Researcher: The target is the tRNA threonylcarbamoyladenosine biosynthesis protein TsaE from Thermotogota, possibly a single domain of it, and the binder is an 89-residue minibinder. The sequences are:

Target: MEKSGHAIARLGLRLESFYRHIDEGELRDLARAYAARIRKGETIFLSGELGSGKTTFMKAVAEAYGYDPSAVRSPTFTLINRYETKETVLFHLDCFRIDAETLSNIGFFDLPTDEARVFIEWPENVLPVFQKADWMFRFQIPEDTLTVRDLWVYRHDEKT
Starting binder: GLSKVFLETLEELFADDKELLKRLLRVLEEKGVDESFDVAFHVSPTTEDNGLEPTIEAYINENGNLVVDVKKGGVIVVHFVFRKRKRSQ

Computed backbone of the complex, before any changes:
Amino acid sequence: MEKSGHAIARLGLRLESFYRHIDEGELRDLARAYAARIRKGETIFLSGELGSGKTTFMKAVAEAYGYDPSAVRSPTFTLINRYETKETVLFHLDCFRIDAETLSNIGFFDLPTDEARVFIEWPENVLPVFQKADWMFRFQIPEDTLTVRDLWVYRHDEKT
Amino acid sequence: GLSKVFLETLEELFADDKELLKRLLRVLEEKGVDESFDVAFHVSPTTEDNGLEPTIEAYINENGNLVVDVKKGGVIVVHFVFRKRKRSQ
Repeated sequence: MEKSGHAIARLGLRLESFYRHIDEGELRDLARAYAARIRKGETIFLSGELGSGKTTFMKAVAEAYGYDPSAVRSPTFTLINRYETKETVLFHLDCFRIDAETLSNIGFFDLPTDEARVFIEWPENVLPVFQKADWMFRFQIPEDTLTVRDLWVYRHDEKT
Repeated sequence: GLSKVFLETLEELFADDKELLKRLLRVLEEKGVDESFDVAFHVSPTTEDNGLEPTIEAYINENGNLVVDVKKGGVIVVHFVFRKRKRSQ
């Protein structure tokens, strides 16, 4: 399996921001702020262990685009969820149990992503099929805490 | 001392300029930054290297938080904000 640091560099990602010990409200606020910066046609990686904030982040992003956040679900069984708003389409994938071959078999590469924003949870399992990613959000639960998270934000850098 | 997570993050950020990292760590020590501070930082993605010697400036902002800016040619390339944590752990 490709090491995270090597994958980040290969995908053209550079560390842009770091937030230590943010609570759920702060995470939602950040998600809304980043939603304003994420553009159509972009691929967004959401990396982190279970319960680390990925779904909270996804709900807040979807809400910022006008989608009902209570309808956002982990795509564990559907593999690919599609959230439609007036202005955009969001594709939401969870790659916890799938690999690159499975991703191809479920039709991911046939999706009309040019007018969509694609959010991929557990991207580590499918890294080899991607030549670049536009964003990576890395969530971590700090040792000895249950209520706060650490967040690293990587953004694609054309010079990388 | 600084948290392990923050130190490792700084090492990633300054992987290509270890001397600058050492200077930054010295400034943080002089300002008394330790694990009791929560930190956030932002990197300017468009700053080009113009060969000028980097500078580090530290000040207290209007909210009473310690700000540390790493600059090249007067342009901020990394902006750190340190807030004293009211709840530890």

How does the starting design sit?

Modeller: Its first strand lies along the target strand Leu15 to His21. Binder Val39, Phe41 and Val43 make backbone hydrogen bonds with target Arg20, Phe18 and Glu16. The binder's first helix adds Val5, Phe6 and Thr9 against target Phe18, with Thr9 also hydrogen-bonded to Trp152 and Glu12 to Tyr154. Asp38 bonds to His21. All of this, including every gain or loss in binding discussed here, is computed; nothing has been measured.

Researcher: The first step is L13F/V39M. Leu13 is on helix 1, near target Leu15; Val39 is on strand 1, against Phe18 and Arg20. What happens?

Modeller: The pair is predicted to destabilize the complex by a wide margin, so the starting design remains the running best. Phe13 gains contact with Leu15, while Met39 keeps its backbone bond but loses its side-chain contact with Arg20. The longer, more flexible methionine may suit this spot less well, though the two replacements can't be separated.

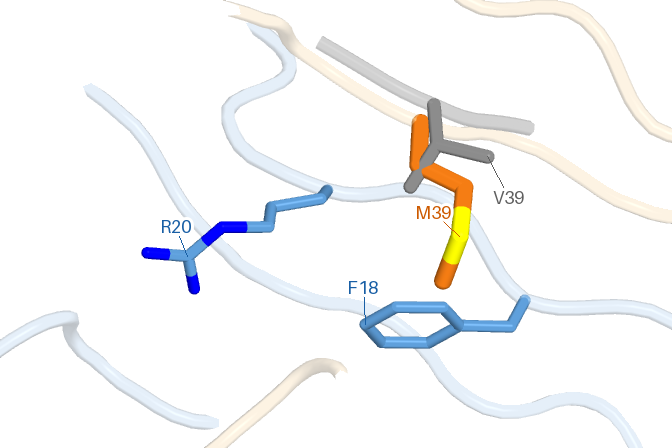
V39M near target Phe18 and Arg20, with the old side chain gray, the new one orange and the target's residues blue. Here and below, any dashes link polar atoms that lie close in one sampled model; the discussion ignores those that don't recur across predictions.

Researcher: Next is T9R/V39L/A40W. Thr9 touches Phe18 and bonds to Trp152, Val39 is as before, and Ala40 rests on target Tyr19.

Modeller: Predicted affinity falls steeply, and the running best stands. The model gives no trustworthy placement for this variant, so its new contacts can't be read. Two of the replacements bring in much larger side chains, which may be hard to fit in a close interface.

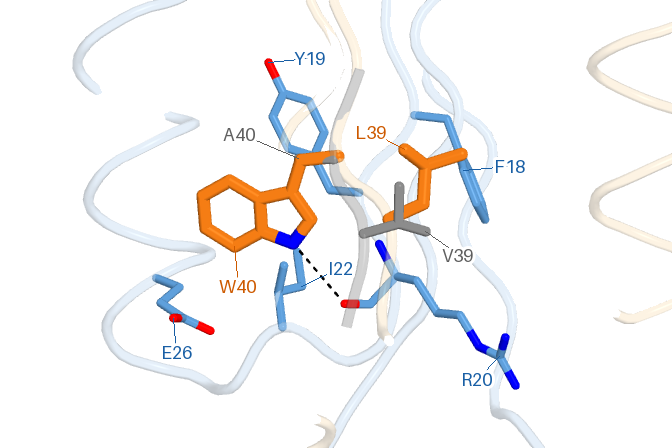
A40W and V39L, with target Phe18, Tyr19, Arg20, Ile22 and Glu26.

Researcher: T9V now comes alone. Valine is close to threonine in size but has no hydroxyl.

Modeller: It is far inferior by the score and is not carried forward. Val9 still touches Phe18 and Trp152, but the hydrogen bond to Trp152 is gone. With only one replacement made, that lost polar contact is the likely reason.

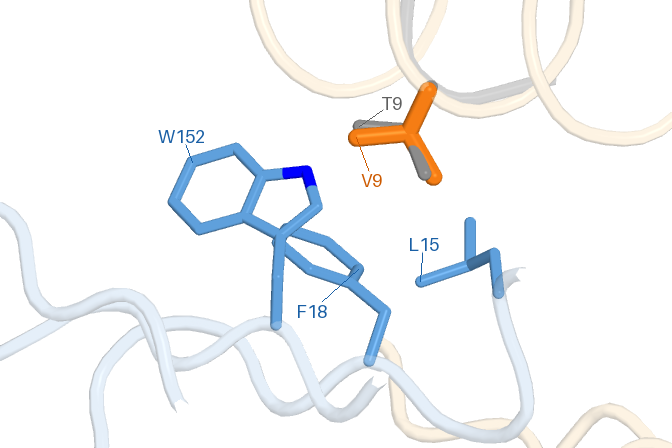
T9V beside target Leu15, Phe18 and Trp152.

Researcher: The next step is G51R/I76T. Gly51 is in a loop and Ile76 on strand 4, and neither holds a steady contact with the target.

Modeller: The predicted effect is positive, and the pair joins the running best. Both new side chains are also clear of the target, so the contacts don't explain the gain, and the share of each is unknown.

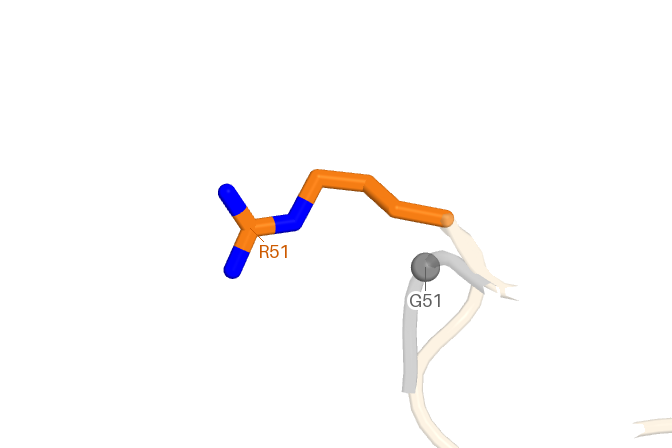
G51R, with no target residue close enough to be drawn.

Researcher: On that new background comes L13Y/F41A/H42R. Phe41 lies against Leu15, Ser17 and Phe18; His42 touches Glu16 and bonds to Ser17.

Modeller: The triple is predicted to bind much more weakly, so the running best is unchanged. No reliable pose comes with it. F41A removes a large aromatic side chain from a greasy part of the target, a plausible contributor, but nothing here isolates it.

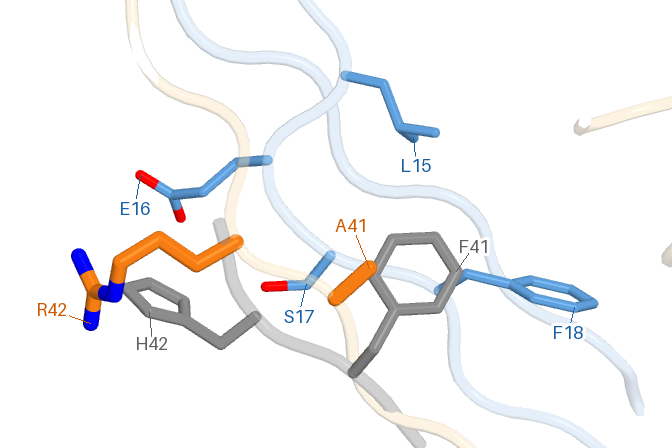
F41A and H42R, with target Leu15, Glu16, Ser17 and Phe18.

Researcher: What about V5I/L13N? Val5 sits between Phe18 and Trp152, and Leu13 only grazes Leu15.

Modeller: Together they strongly destabilize the complex, by prediction, and are dropped. Ile5 keeps Trp152 but loses Phe18, and Glu12 loses its contacts with Tyr154. Isoleucine is only slightly bigger than valine, so this close-fitting spot may tolerate little extra bulk; L13N, which puts a polar group beside a leucine, could equally be at fault.

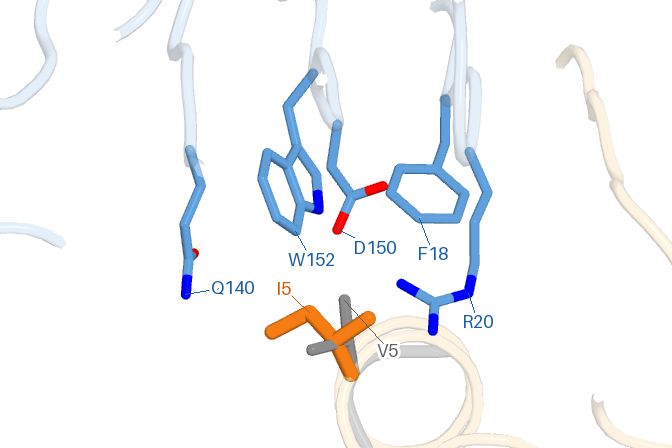
V5I near target Phe18, Arg20, Gln140, Asp150 and Trp152.

Researcher: A15E is a single replacement in a loop, away from the target.

Modeller: Predicted affinity stays about the same, and the running best is kept as it was. Neither alanine nor glutamate has a steady contact there, which fits the flat result.

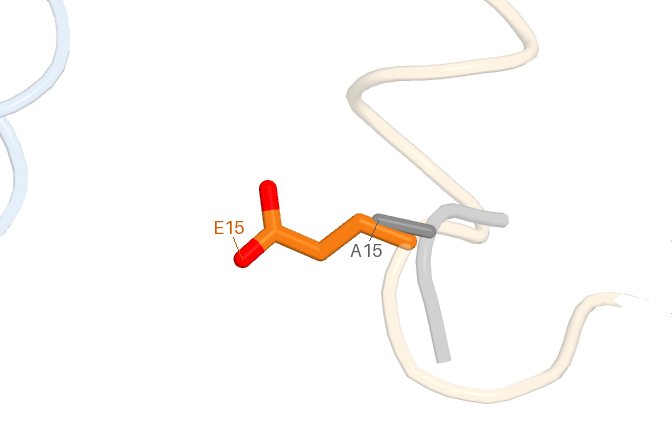
A15E, with no target residue close enough to be drawn.

Researcher: Then V39M/F41Y, two neighbours on strand 1 that both touch Phe18. Tyrosine keeps the ring of phenylalanine and adds a hydroxyl.

Modeller: This step scores far below the running best, which carries on unaltered. The pose is too uncertain to give new contacts. The added hydroxyl may sit poorly among Leu15 and Phe18, but V39M was also in an earlier losing pair, so blame can't be assigned.

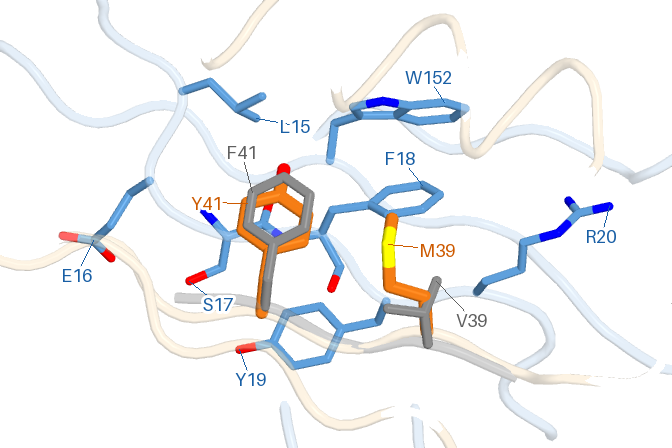
V39M and F41Y laid onto the earlier design's pose, with target Leu15, Glu16, Ser17, Phe18, Tyr19, Arg20 and Trp152.

Researcher: S3D is next, alone. Ser3, in the loop before helix 1, hydrogen-bonds to target Arg20.

Modeller: It is predicted to stabilize the complex, and it becomes part of the running best. Asp3 forms a salt bridge with Arg20, and Val5 now touches that arginine while Val39 no longer does. A negative charge facing a positive one is the probable source of the gain.

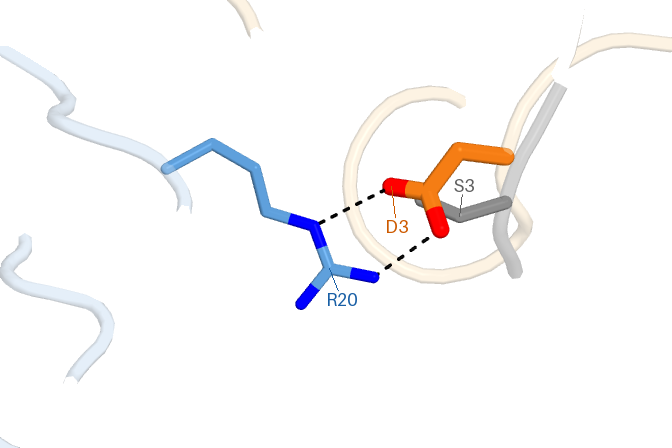
S3D facing target Arg20.

Researcher: D38N/F41Y/R85M follows. Asp38 and Arg85 both hydrogen-bond to target His21.

Modeller: A large predicted loss; the running best holds. There is again no dependable pose. D38N removes a negative charge and R85M a positive, polar group, so both links to His21 may suffer, with F41Y a further suspect.

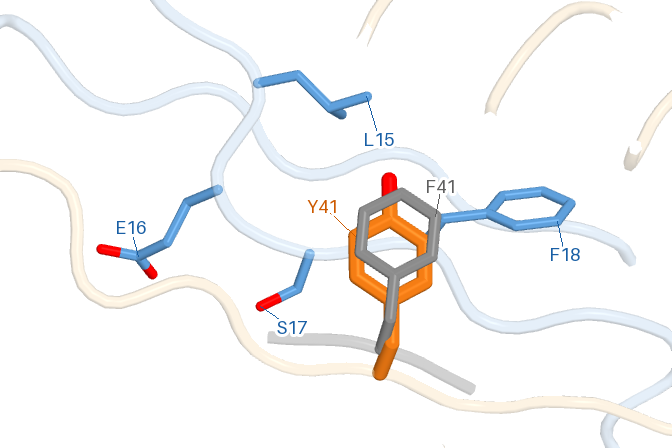
F41Y among target Leu15, Glu16, Ser17 and Phe18.

Researcher: Now F6L/D38N/R83V. Phe6 lightly touches Phe18, and Arg83, on strand 4, forms a salt bridge with target Glu26.

Modeller: Predicted binding weakens greatly, and none of the three is kept. Leu6 does rest on Phe18, but Asn38 only grazes Arg20 and His21, and Val83 has no steady contact. Losing the charge pair with Glu26 is a reasonable partial explanation.

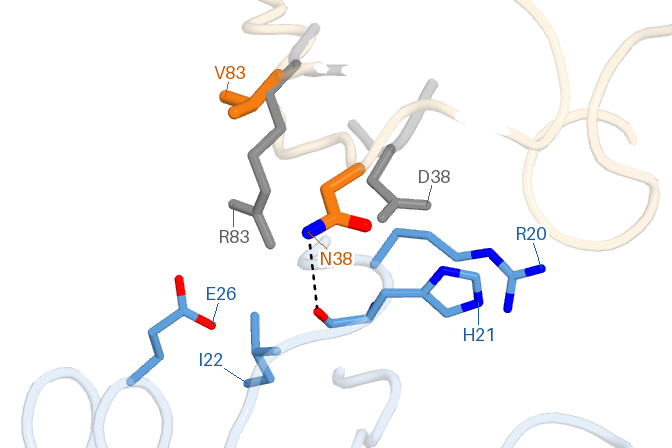
D38N and R83V, with target Arg20, His21, Ile22 and Glu26.

Researcher: F41V/R85A trims two side chains, one on the strand and one in a loop.

Modeller: It is much inferior to the running best and goes no further. Val41 keeps its backbone bond and Phe18 but loses Leu15 and Ser17, while Ala85 loses His21. Asp38 also lets go of His21. The smaller residue probably covers less of the greasy surface, though R85A shares the step.

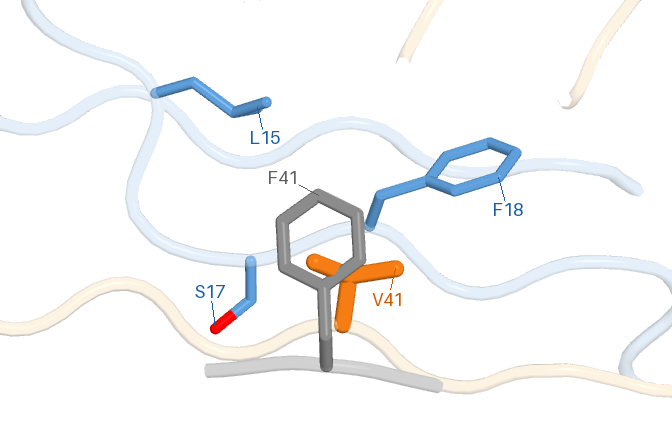
F41V beside target Leu15, Ser17 and Phe18.

Researcher: V5E/D38N/H42R puts a charge where Val5 meets Phe18, Arg20 and Trp152.

Modeller: The predicted effect is strongly negative, leaving the running best in place. The variant has no pose worth reading. A charged glutamate is likely a poor match for Phe18 and Trp152, even with Arg20 nearby, but the other two replacements may matter as much.

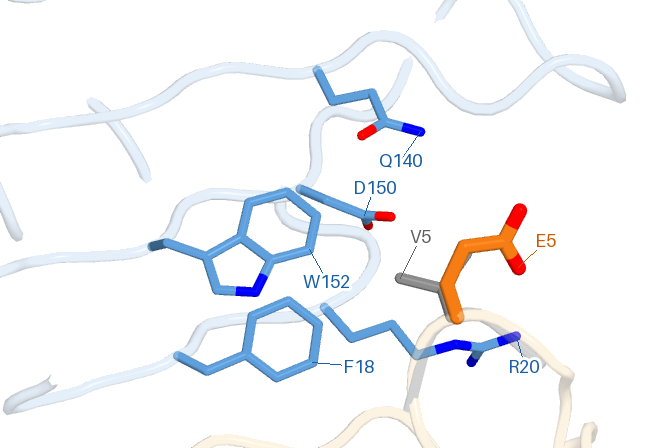
V5E near target Phe18, Arg20, Gln140, Asp150 and Trp152.

Researcher: Next, D3P/V43Y/E48L. Asp3 holds the Arg20 salt bridge, Val43 lies against Glu16, and Glu48, in a loop, has no steady contact at this stage.

Modeller: The complex is predicted to be far less stable, and the step is discarded. Tyr43 actually gains a hydrogen bond to target Arg14, yet Pro3 can't keep the salt bridge, and Asp38 loses His21. Giving up the charge at position 3 is one likely cost.

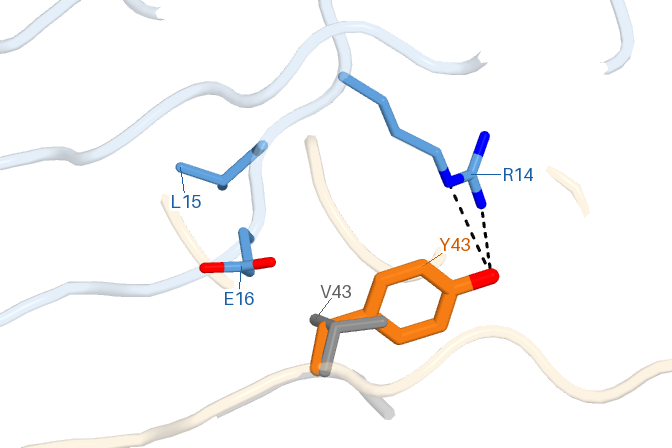
V43Y near target Arg14, Leu15 and Glu16.

Researcher: And D38N/H42I/G74E? Gly74 is in a loop away from the target.

Modeller: Predicted affinity drops sharply; the running best survives. Asn38 and Ile42 both merely graze their old partners, and the bonds to His21 and Ser17 disappear. Isoleucine has no polar group to offer Ser17, which may be part of the loss.

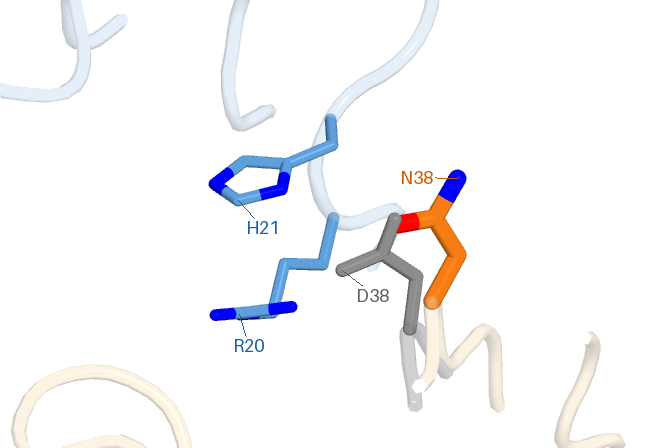
D38N near target Arg20 and His21.

Researcher: Last comes E35D/D49E/H79K: two loop positions and one on strand 4, none in steady contact with the target.

Modeller: The triple is predicted to bind more tightly and is taken into the running best. The first two keep their negative charge and the third adds a positive one, but none reaches the target, so the contacts offer no explanation.

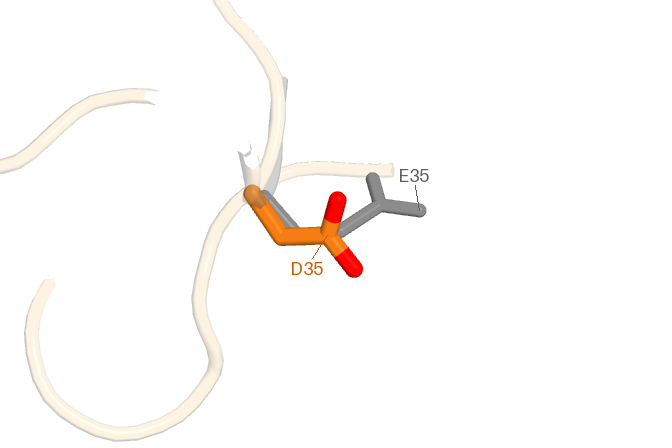
E35D, with no target residue close enough to be drawn.

Researcher: So which design is the overall best?

Modeller: The one from this last step, carrying S3D, E35D, D49E, G51R, I76T and H79K. It is predicted to bind far more tightly than the starting design.

Final binder: GLDKVFLETLEELFADDKELLKRLLRVLEEKGVDDSFDVAFHVSPTTEENRLEPTIEAYINENGNLVVDVKKGGVTVVKFVFRKRKRSQ

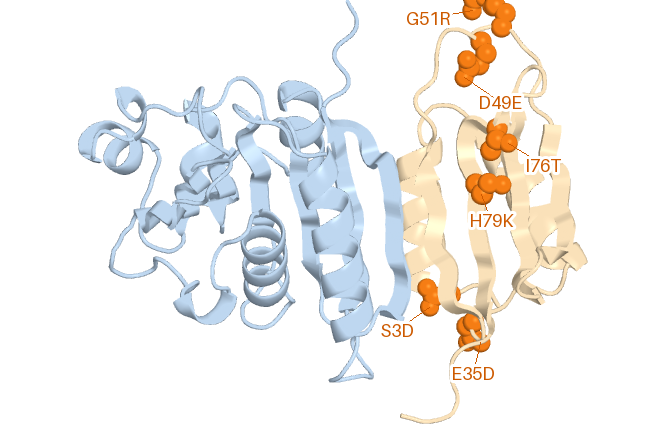
The whole final complex, target pale blue and binder pale orange, with the side chains that differ from the start as orange spheres.

Researcher: What does this target want from a binder?

Modeller: The predictions favor a strand paired with target residues 16 to 20 and a helix over Phe18 and Trp152. The clearest lessons come from single replacements: a negative side chain at position 3 for Arg20, and threonine at position 9, where valine's greasy contact doesn't make up for the lost hydrogen bond.

Other positions carry more doubt, because their replacements came in groups. Every step that changed Val5, Val39 or Phe41 lost heavily, which favors keeping compact, greasy valines at 5 and 39 and phenylalanine at 41. The same holds for Asp38 toward His21, His42 toward Ser17 and Arg83 toward Glu26, where polar or charged partners look worth keeping. What to avoid, then, is charge at position 5, extra bulk in the close-packed spots and the loss of these polar links. Away from the interface, replacements can still help the prediction, but the contacts don't say why.